Scientist: The target is UreE from Rhodocyclales, an accessory protein that helps supply nickel to urease.

Target sequence, possibly a single domain: MLILNRRSDRPASDSVSLDYDERKRSRLKVTLASGQDAGIFLERGEHLHGGDKLAAEDESAVVEIHAAPEALIEAVATSPLLFARAAYHLGNRHVAVQIVAEPGGGRLRFQADHVLAEMVRGLGCAVSETTAPFEPESGAYSGQHHHAGGPNAPHDPGHGPHRAVPKIHQFRSH

Starting 65-residue minibinder: QTPSPIFAAVVALQRVKRAARRLGFDDDDLGGDGEYYNDSPLARAFRRIIRALKRLLRRLRRAAQ

A model of the two together, with the target as the first chain:
Amino acid sequence: MLILNRRSDRPASDSVSLDYDERKRSRLKVTLASGQDAGIFLERGEHLHGGDKLAAEDESAVVEIHAAPEALIEAVATSPLLFARAAYHLGNRHVAVQIVAEPGGGRLRFQADHVLAEMVRGLGCAVSETTAPFEPESGAYSGQHHHAGGPNAPHDPGHGPHRAVPKIHQFRSH
Amino acid sequence: QTPSPIFAAVVALQRVKRAARRLGFDDDDLGGDGEYYNDSPLARAFRRIIRALKRLLRRLRRAAQ
């Protein structure tokens, strides 16, 4: 089993398709497109996106992450105001939303939820089911990992993977 | 409108995950095997429900092929 534990910019020799929730995991067993088994071991809280590449610990392979198609709700807004309102209400409920701007409005995609679908329909959006890769908007401070804190803590949303020691997110020291 | 069985199962799965996230569980807690993650009785209960819904989804997807 390959151990995928670091990011890479080298050309990929294999790939794996993962949905959004899987791409948020720090430890995950996967089967690569080649049929080879692999384990992903990253710092807890680290987030993978489609196109990201992970190198094997022994450097024998580079694996590209693909965003697997998944069942989503799509809300279509036909005015800029409706589009902004729908995004606001979804964000206010802490919903991960993929935002696709279009002339005169846009489309919002989110993981399937009937209550949320009815909410955006009630605002005036046309709502449908779709199957597509899901790459929601990062928060304004997403990718900001707490690296021991301090006045000069990193602001780069792009990361810097750290050792994969699980962090206790609540209030604990190790 | 009556949603498709696959869509209904996805909705159920996402609602359970959202409930767990509101209580502070992340995707490693919900998807892990318990060895390195939160292994409280509540976390185990969420993982059990989530695994059952994922099994249902796989059956539904196979039946739709």
């Amino acid at each position: 089993m390959l151990i995928l534990n670091r990011r890479s910019d080298r050309p990929a020799s294999d790939s794996v398709s993962l949905d959004y929730d899987e791409r948020k995991r720090s430890r995950l067993k996967v089967t690569l497109a080649s049929g080879q088994d692999a384990g992903i071991f990253l710092e807890r809280g680290e987030h993978l996106h489609g196109g990201d590449k992970l190198a094997a610990e022994d450097e024998s392979a580079v694996v590209e992450i693909h965003a697997a198609p998944e069942a989503l709700i799509e809300a279509v807004a036909t005015s800029p105001l409706l589009f902004a309102r729908a995004a606001y209400h979804l964000g206010n409920r802490h919903v991960a939303v993929q935002i696709v701007a279009e002339p005169g409005g846009g489309r919002l995609r989110f993981q399937a939820d009937h209550v949320l679908a009815e909410m955006v329909r009630g605002l005036g959006c046309a709502v449908s089911e779709t199957t597509a890769p899901f790459e929601p908007e990062s928060g304004a401070y997403s990718g900001q990992h707490h690296h021991a804190g301090g006045p000069n803590a990193p602001h780069d949303p792009g990361h810097g993977p750290h050792r994969a020691v699980p962090k206790i997110h609540q209030f604990r020291s190790h | 409108q009556t949603p498709s069985p696959i869509f209904a199962a996805v909705v159920a799965l996402q609602r359970v995950k959202r409930a767990a996230r509101r209580l502070g569980f992340d995707d490693d807690d919900l998807g892990g095997d318990g060895e390195y993650y939160n292994d409280s009785p509540l976390a185990r209960a969420f993982r059990r429900i989530i695994r059952a819904l994922k099994r249902l989804l796989r059956r539904l997807r196979r039946a739709a092929q």

Where does it sit?

Colleague: Across two patches of the target: Asp21, Lys24 to Arg27 and Arg44, which the binder's loop approaches, and Gln111 to Leu116 with neighboring strands, which its first helix covers. All structures and binding effects here are computed, not measured. Each design is compared with the reference, the best so far.

Scientist: What does Ser4Val do in the binder?

Colleague: It is computed to be favorable and becomes the reference. Neither side chain at this loop position holds a steady target contact. The binder's Arg15 newly rests against the target's Asp113, but the cause of the gain is unclear.

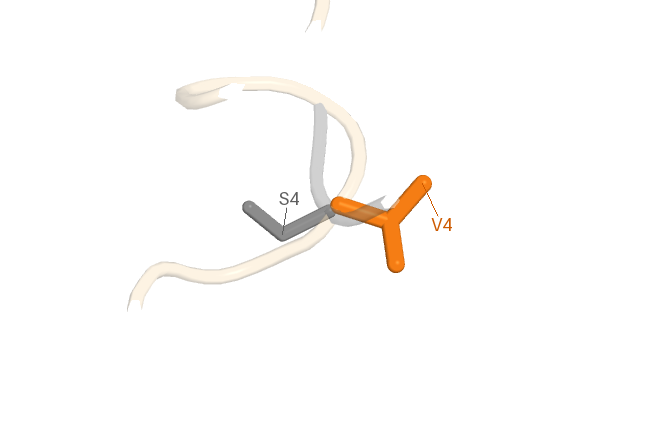
Ser4Val, with the old binder overlaid on the new pose, old side chain gray and new orange; target residues, blue in close-ups, are too distant to appear. Only one of the repeated predictions is pictured each time, with dashes for its possible hydrogen bonds; the description keeps to bonds found in a majority of the models.

Scientist: And Val11Ser with Glu35Pro?

Colleague: The pair is computed to be strongly favorable, and both carry forward. In the first helix, valine lay against the target's Ala112, Asp113 and His114. Serine still touches Asp113 and hydrogen-bonds to His114's side chain and backbone, so a small hydroxyl seems to suit this polar spot. In the loop, Glu35 had no lasting contact, whereas Pro35's backbone hydrogen-bonds to the target's Arg27. Either substitution could be responsible.

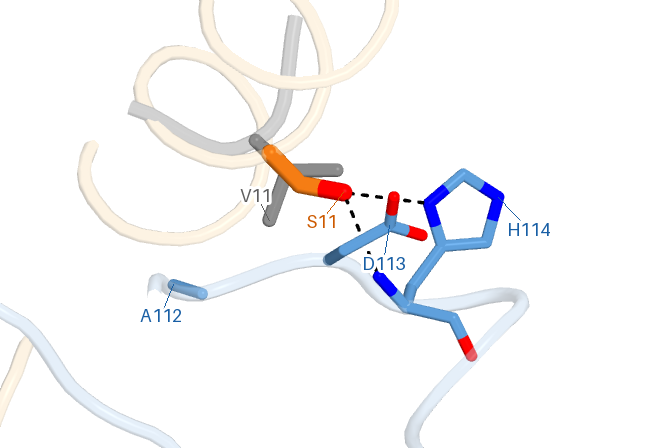
Val11Ser beside the target's Ala112, Asp113 and His114.

Scientist: What about Lys17His?

Colleague: That is computed to be very unfavorable. The helix lysine formed a salt bridge with the target's Asp21, which histidine, shorter and mostly neutral, only grazes. The binder's Asp29 also loses its bridge to the target's Arg44. New hydrogen bonds elsewhere apparently cannot compensate.

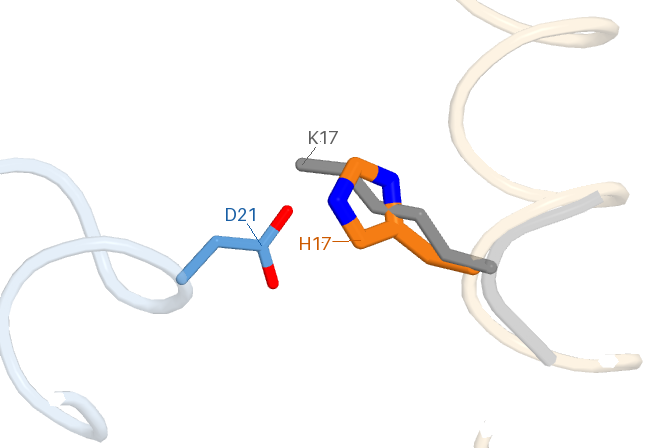
Lys17His beside the target's Asp21.

Scientist: How does Gly32Ala fare?

Colleague: It is computed to be neutral, so glycine stays. Both residues merely brush the target's Arg25 from the loop, and a few added contacts elsewhere bring no net benefit.

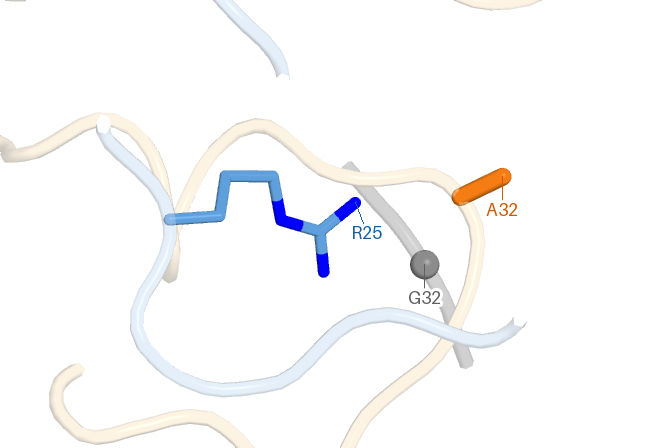
Gly32Ala near the target's Arg25.

Scientist: Suppose the loop takes Asp28Gly and Tyr37Phe.

Colleague: Together they are computed to be highly unfavorable. Asp28 paired with the target's Arg25 and hydrogen-bonded to Ser26 and the backbone of Ser26 and Arg27; glycine keeps none of this. Tyr37 hydrogen-bonded to the same serine and leaned on the target's Arg27 and Arg44, while phenylalanine, lacking the hydroxyl, scarcely reaches Arg44. Dismantling this polar network probably explains the loss, though the blame cannot be divided.

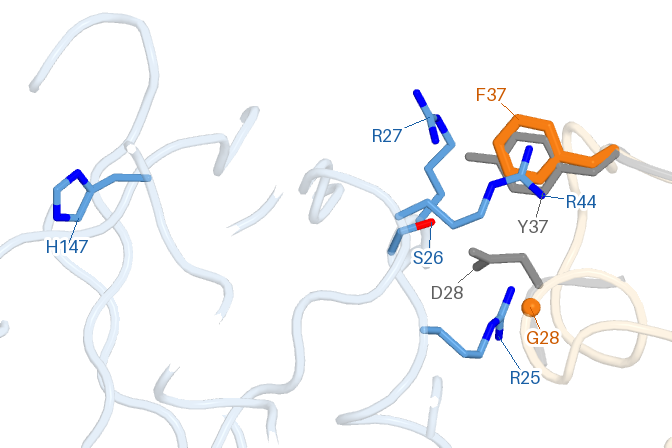
Asp28Gly and Tyr37Phe with the target's Arg25, Ser26, Arg27 and Arg44.

Scientist: What happens with Arg18Lys?

Colleague: The substitution is computed to be unfavorable. Arginine reached from the helix to form a salt bridge with the target's Asp113. Lysine keeps the charge but only skims Asp113, Val95 and Leu116, suggesting that arginine's reach and broad guanidinium group matter.

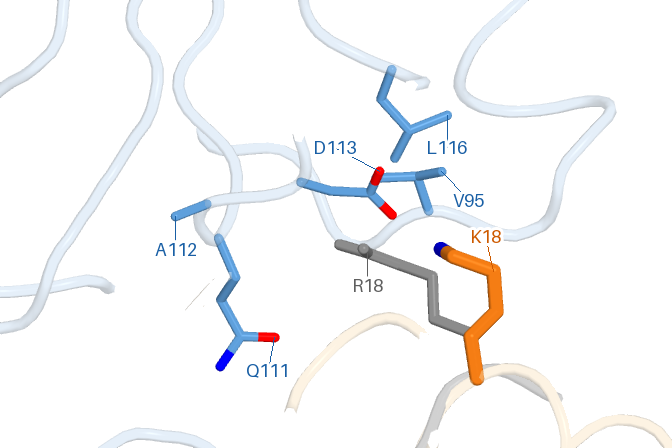
Arg18Lys near the target's Val95, Asp113 and Leu116.

Scientist: And Arg18Asp?

Colleague: It is computed to be far more unfavorable than keeping arginine. No reliable pose emerges, so the new contacts are unknown. Plausibly, a short acid both removes the bridge and repels the target's Asp113.

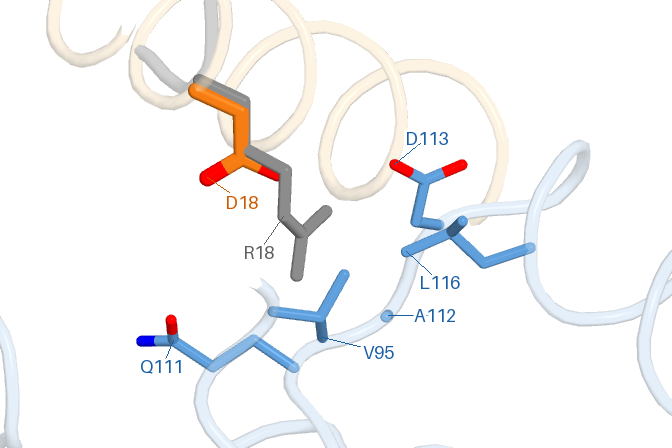
Arg18Asp, overlaid on the earlier design's pose, near the target's Asp113.

Scientist: What of Arg15His with Tyr37Ala?

Colleague: This design is computed to be unfavorable. Arg15, on the helix, bridged to the target's Asp113 and lay against Val115. Histidine still touches Val115 but offers Asp113 just a hydrogen bond. Alanine gives up Tyr37's bond to the target's Ser26 and most of its contact with Arg27 and Arg44. Both losses may contribute.

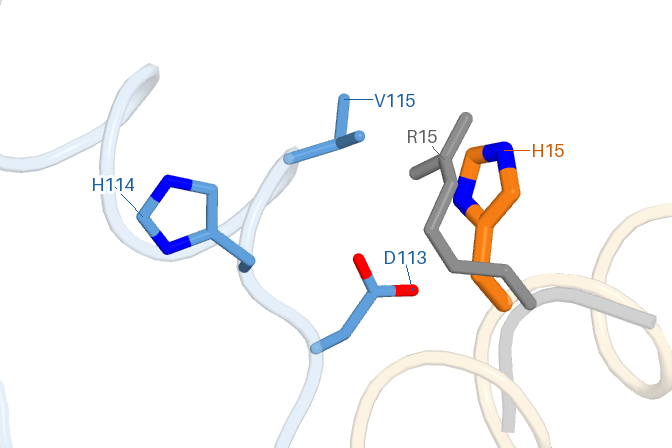
Arg15His beside the target's Asp113, His114 and Val115.

Scientist: What if Val4Ser restores the original residue?

Colleague: The reversal is computed to be favorable and gives the new reference, which retains Ser11 and Pro35. Serine only brushes the target's Glu129, where valine had no steady partner. The binder's Phe7 leaves the target's Ile73 and gains Ala71, Leu72 and Thr130, which may help. Since the opposite substitution helped earlier, neither residue looks inherently preferable.

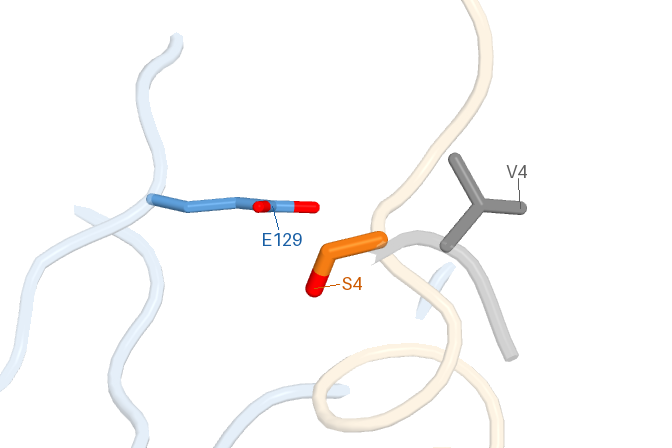
Val4Ser near the target's Glu129.

Scientist: How about Arg18Asn?

Colleague: Asparagine there is computed to be strongly unfavorable. Short and neutral, it hardly meets the target's Asp113, and the binder's Phe7 also loses its new strand contacts. Every replacement at position 18 is consistent with a need for arginine's salt bridge.

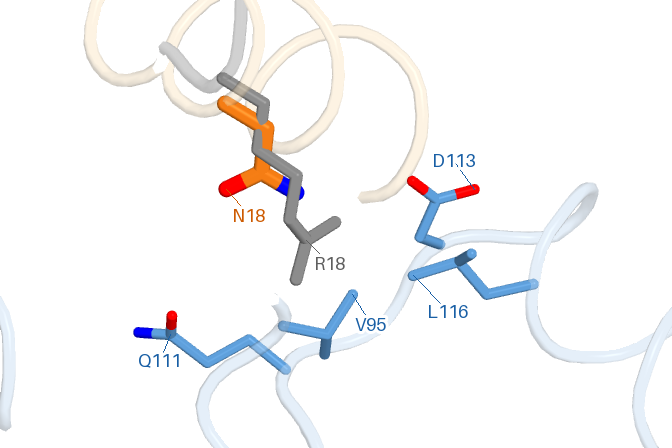
Arg18Asn near the target's Val95, Gln111, Asp113 and Leu116.

Scientist: And Phe7Lys with Asp27Glu?

Colleague: The combination is computed to be very unfavorable. The helix phenylalanine nestled among the target's Ala71, Leu72, Ala112, Glu129 and Thr130; lysine trades all that for a salt bridge to Glu129. In the loop, glutamate loses Asp27's bridge to the target's Lys24 and remains near the like-charged Asp21. Lost hydrophobic packing is a likely cost, but neither substitution is isolated.

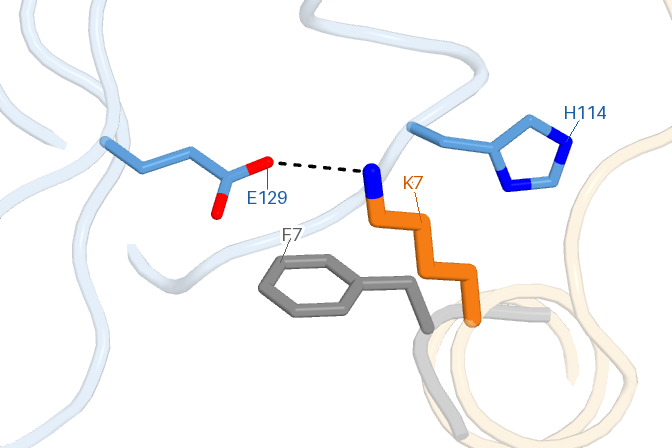
Phe7Lys, with the old binder overlaid on the new pose, near the target's His114 and Glu129.

Scientist: What comes of Val10Ile with Arg15Tyr?

Colleague: They are computed to be unfavorable by a wide margin. Isoleucine keeps valine's contacts from the helix to the target's Ala71 and Ala112. Tyrosine loses arginine's Asp113 bridge and Val115 contact, and the binder's Phe7 sheds some packing. The missing charge is a suspect, though added bulk at either position could matter.

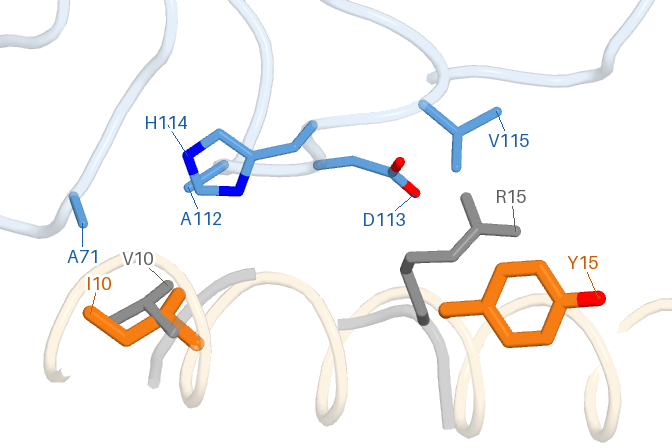
Val10Ile and Arg15Tyr with the target's Ala71, Ala112, Asp113 and Val115.

Scientist: And Ser11His with Gln14Thr?

Colleague: This pair is computed to be highly unfavorable. Histidine touches more of the target than serine did and hydrogen-bonds to the backbone from Ala112 to His114, but loses the bond to His114's side chain. Threonine, a helical turn along, keeps glutamine's contact with the target's Gln111 but swaps its Asp21 hydrogen bond for one to Ala112's backbone. The contacts don't clearly explain so large a drop.

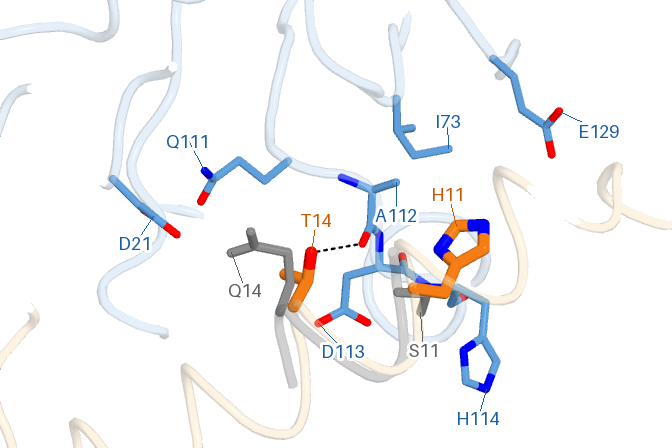
Ser11His and Gln14Thr with the target's Asp21 and Gln111 to His114.

Scientist: What does Arg15Met do alone?

Colleague: It is computed to be unfavorable. Methionine still lies against the target's Asp113 and Val115 but cannot form the salt bridge. This is the clearest hint that charge matters here, and it fits the histidine and tyrosine designs.

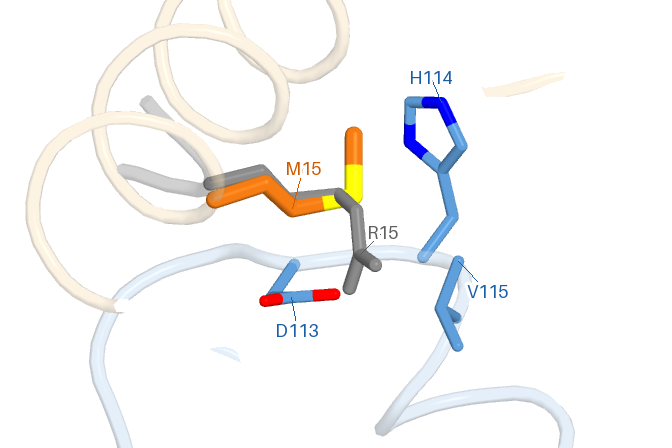
Arg15Met beside the target's Asp113, His114 and Val115.

Scientist: How does Asp26Glu compare?

Colleague: The effect is computed to be negligible, and aspartate stays. Either acid reaches from the loop to pair with the target's Arg44, so the extra length seems tolerated.

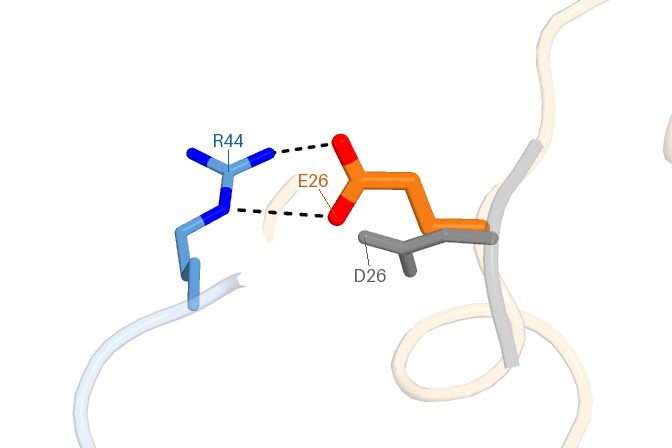
Asp26Glu beside the target's Arg44.

Scientist: And Arg21Trp?

Colleague: It is computed to be about neutral, leaving the reference unchanged. The helix arginine bridged to the target's Asp21 but sat near its positive Lys24. Tryptophan rests on the target's His94 instead, while the binder's Asp28 loses some polar contacts. New packing and relieved repulsion may offset the losses.

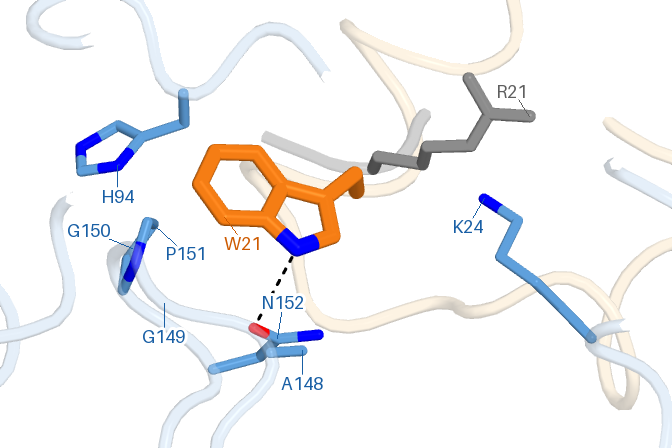
Arg21Trp near the target's Lys24 and His94.

Scientist: Which design is best overall?

Colleague: The one carrying just Val11Ser and Glu35Pro, with serine back at position 4. It is computed to be much more favorable than the start, with a confidently predicted interface.

Final sequence: QTPSPIFAAVSALQRVKRAARRLGFDDDDLGGDGPYYNDSPLARAFRRIIRALKRLLRRLRRAAQ

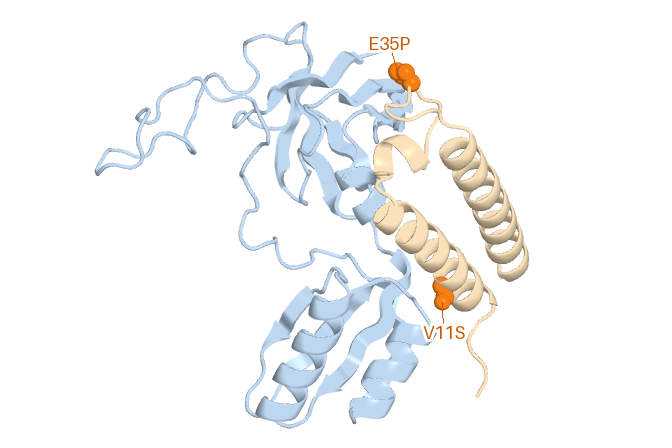
The final complex, target pale blue and binder pale orange, with side chains that differ from the start as orange spheres.

Scientist: So what does this target want from a binder?

Colleague: The predictions favor a helix presenting arginines at 15 and 18 to the target's Asp113, and lysine at 17 to its Asp21. On evidence from paired substitutions, they also favor hydrophobic Phe7 against the strands, small polar Ser11 at the target's His114, and a loop with Pro35, Asp28 and Tyr37 along the target's Arg25 to Arg27. Either acid serves at binder position 26, facing the target's Arg44, while positions 21 and 32 tolerate the replacements tried. The predictions argue against removing the helix's positive charges at 15, 17 or 18, substituting even lysine at 18, or stripping the loop of its hydrogen-bonding side chains.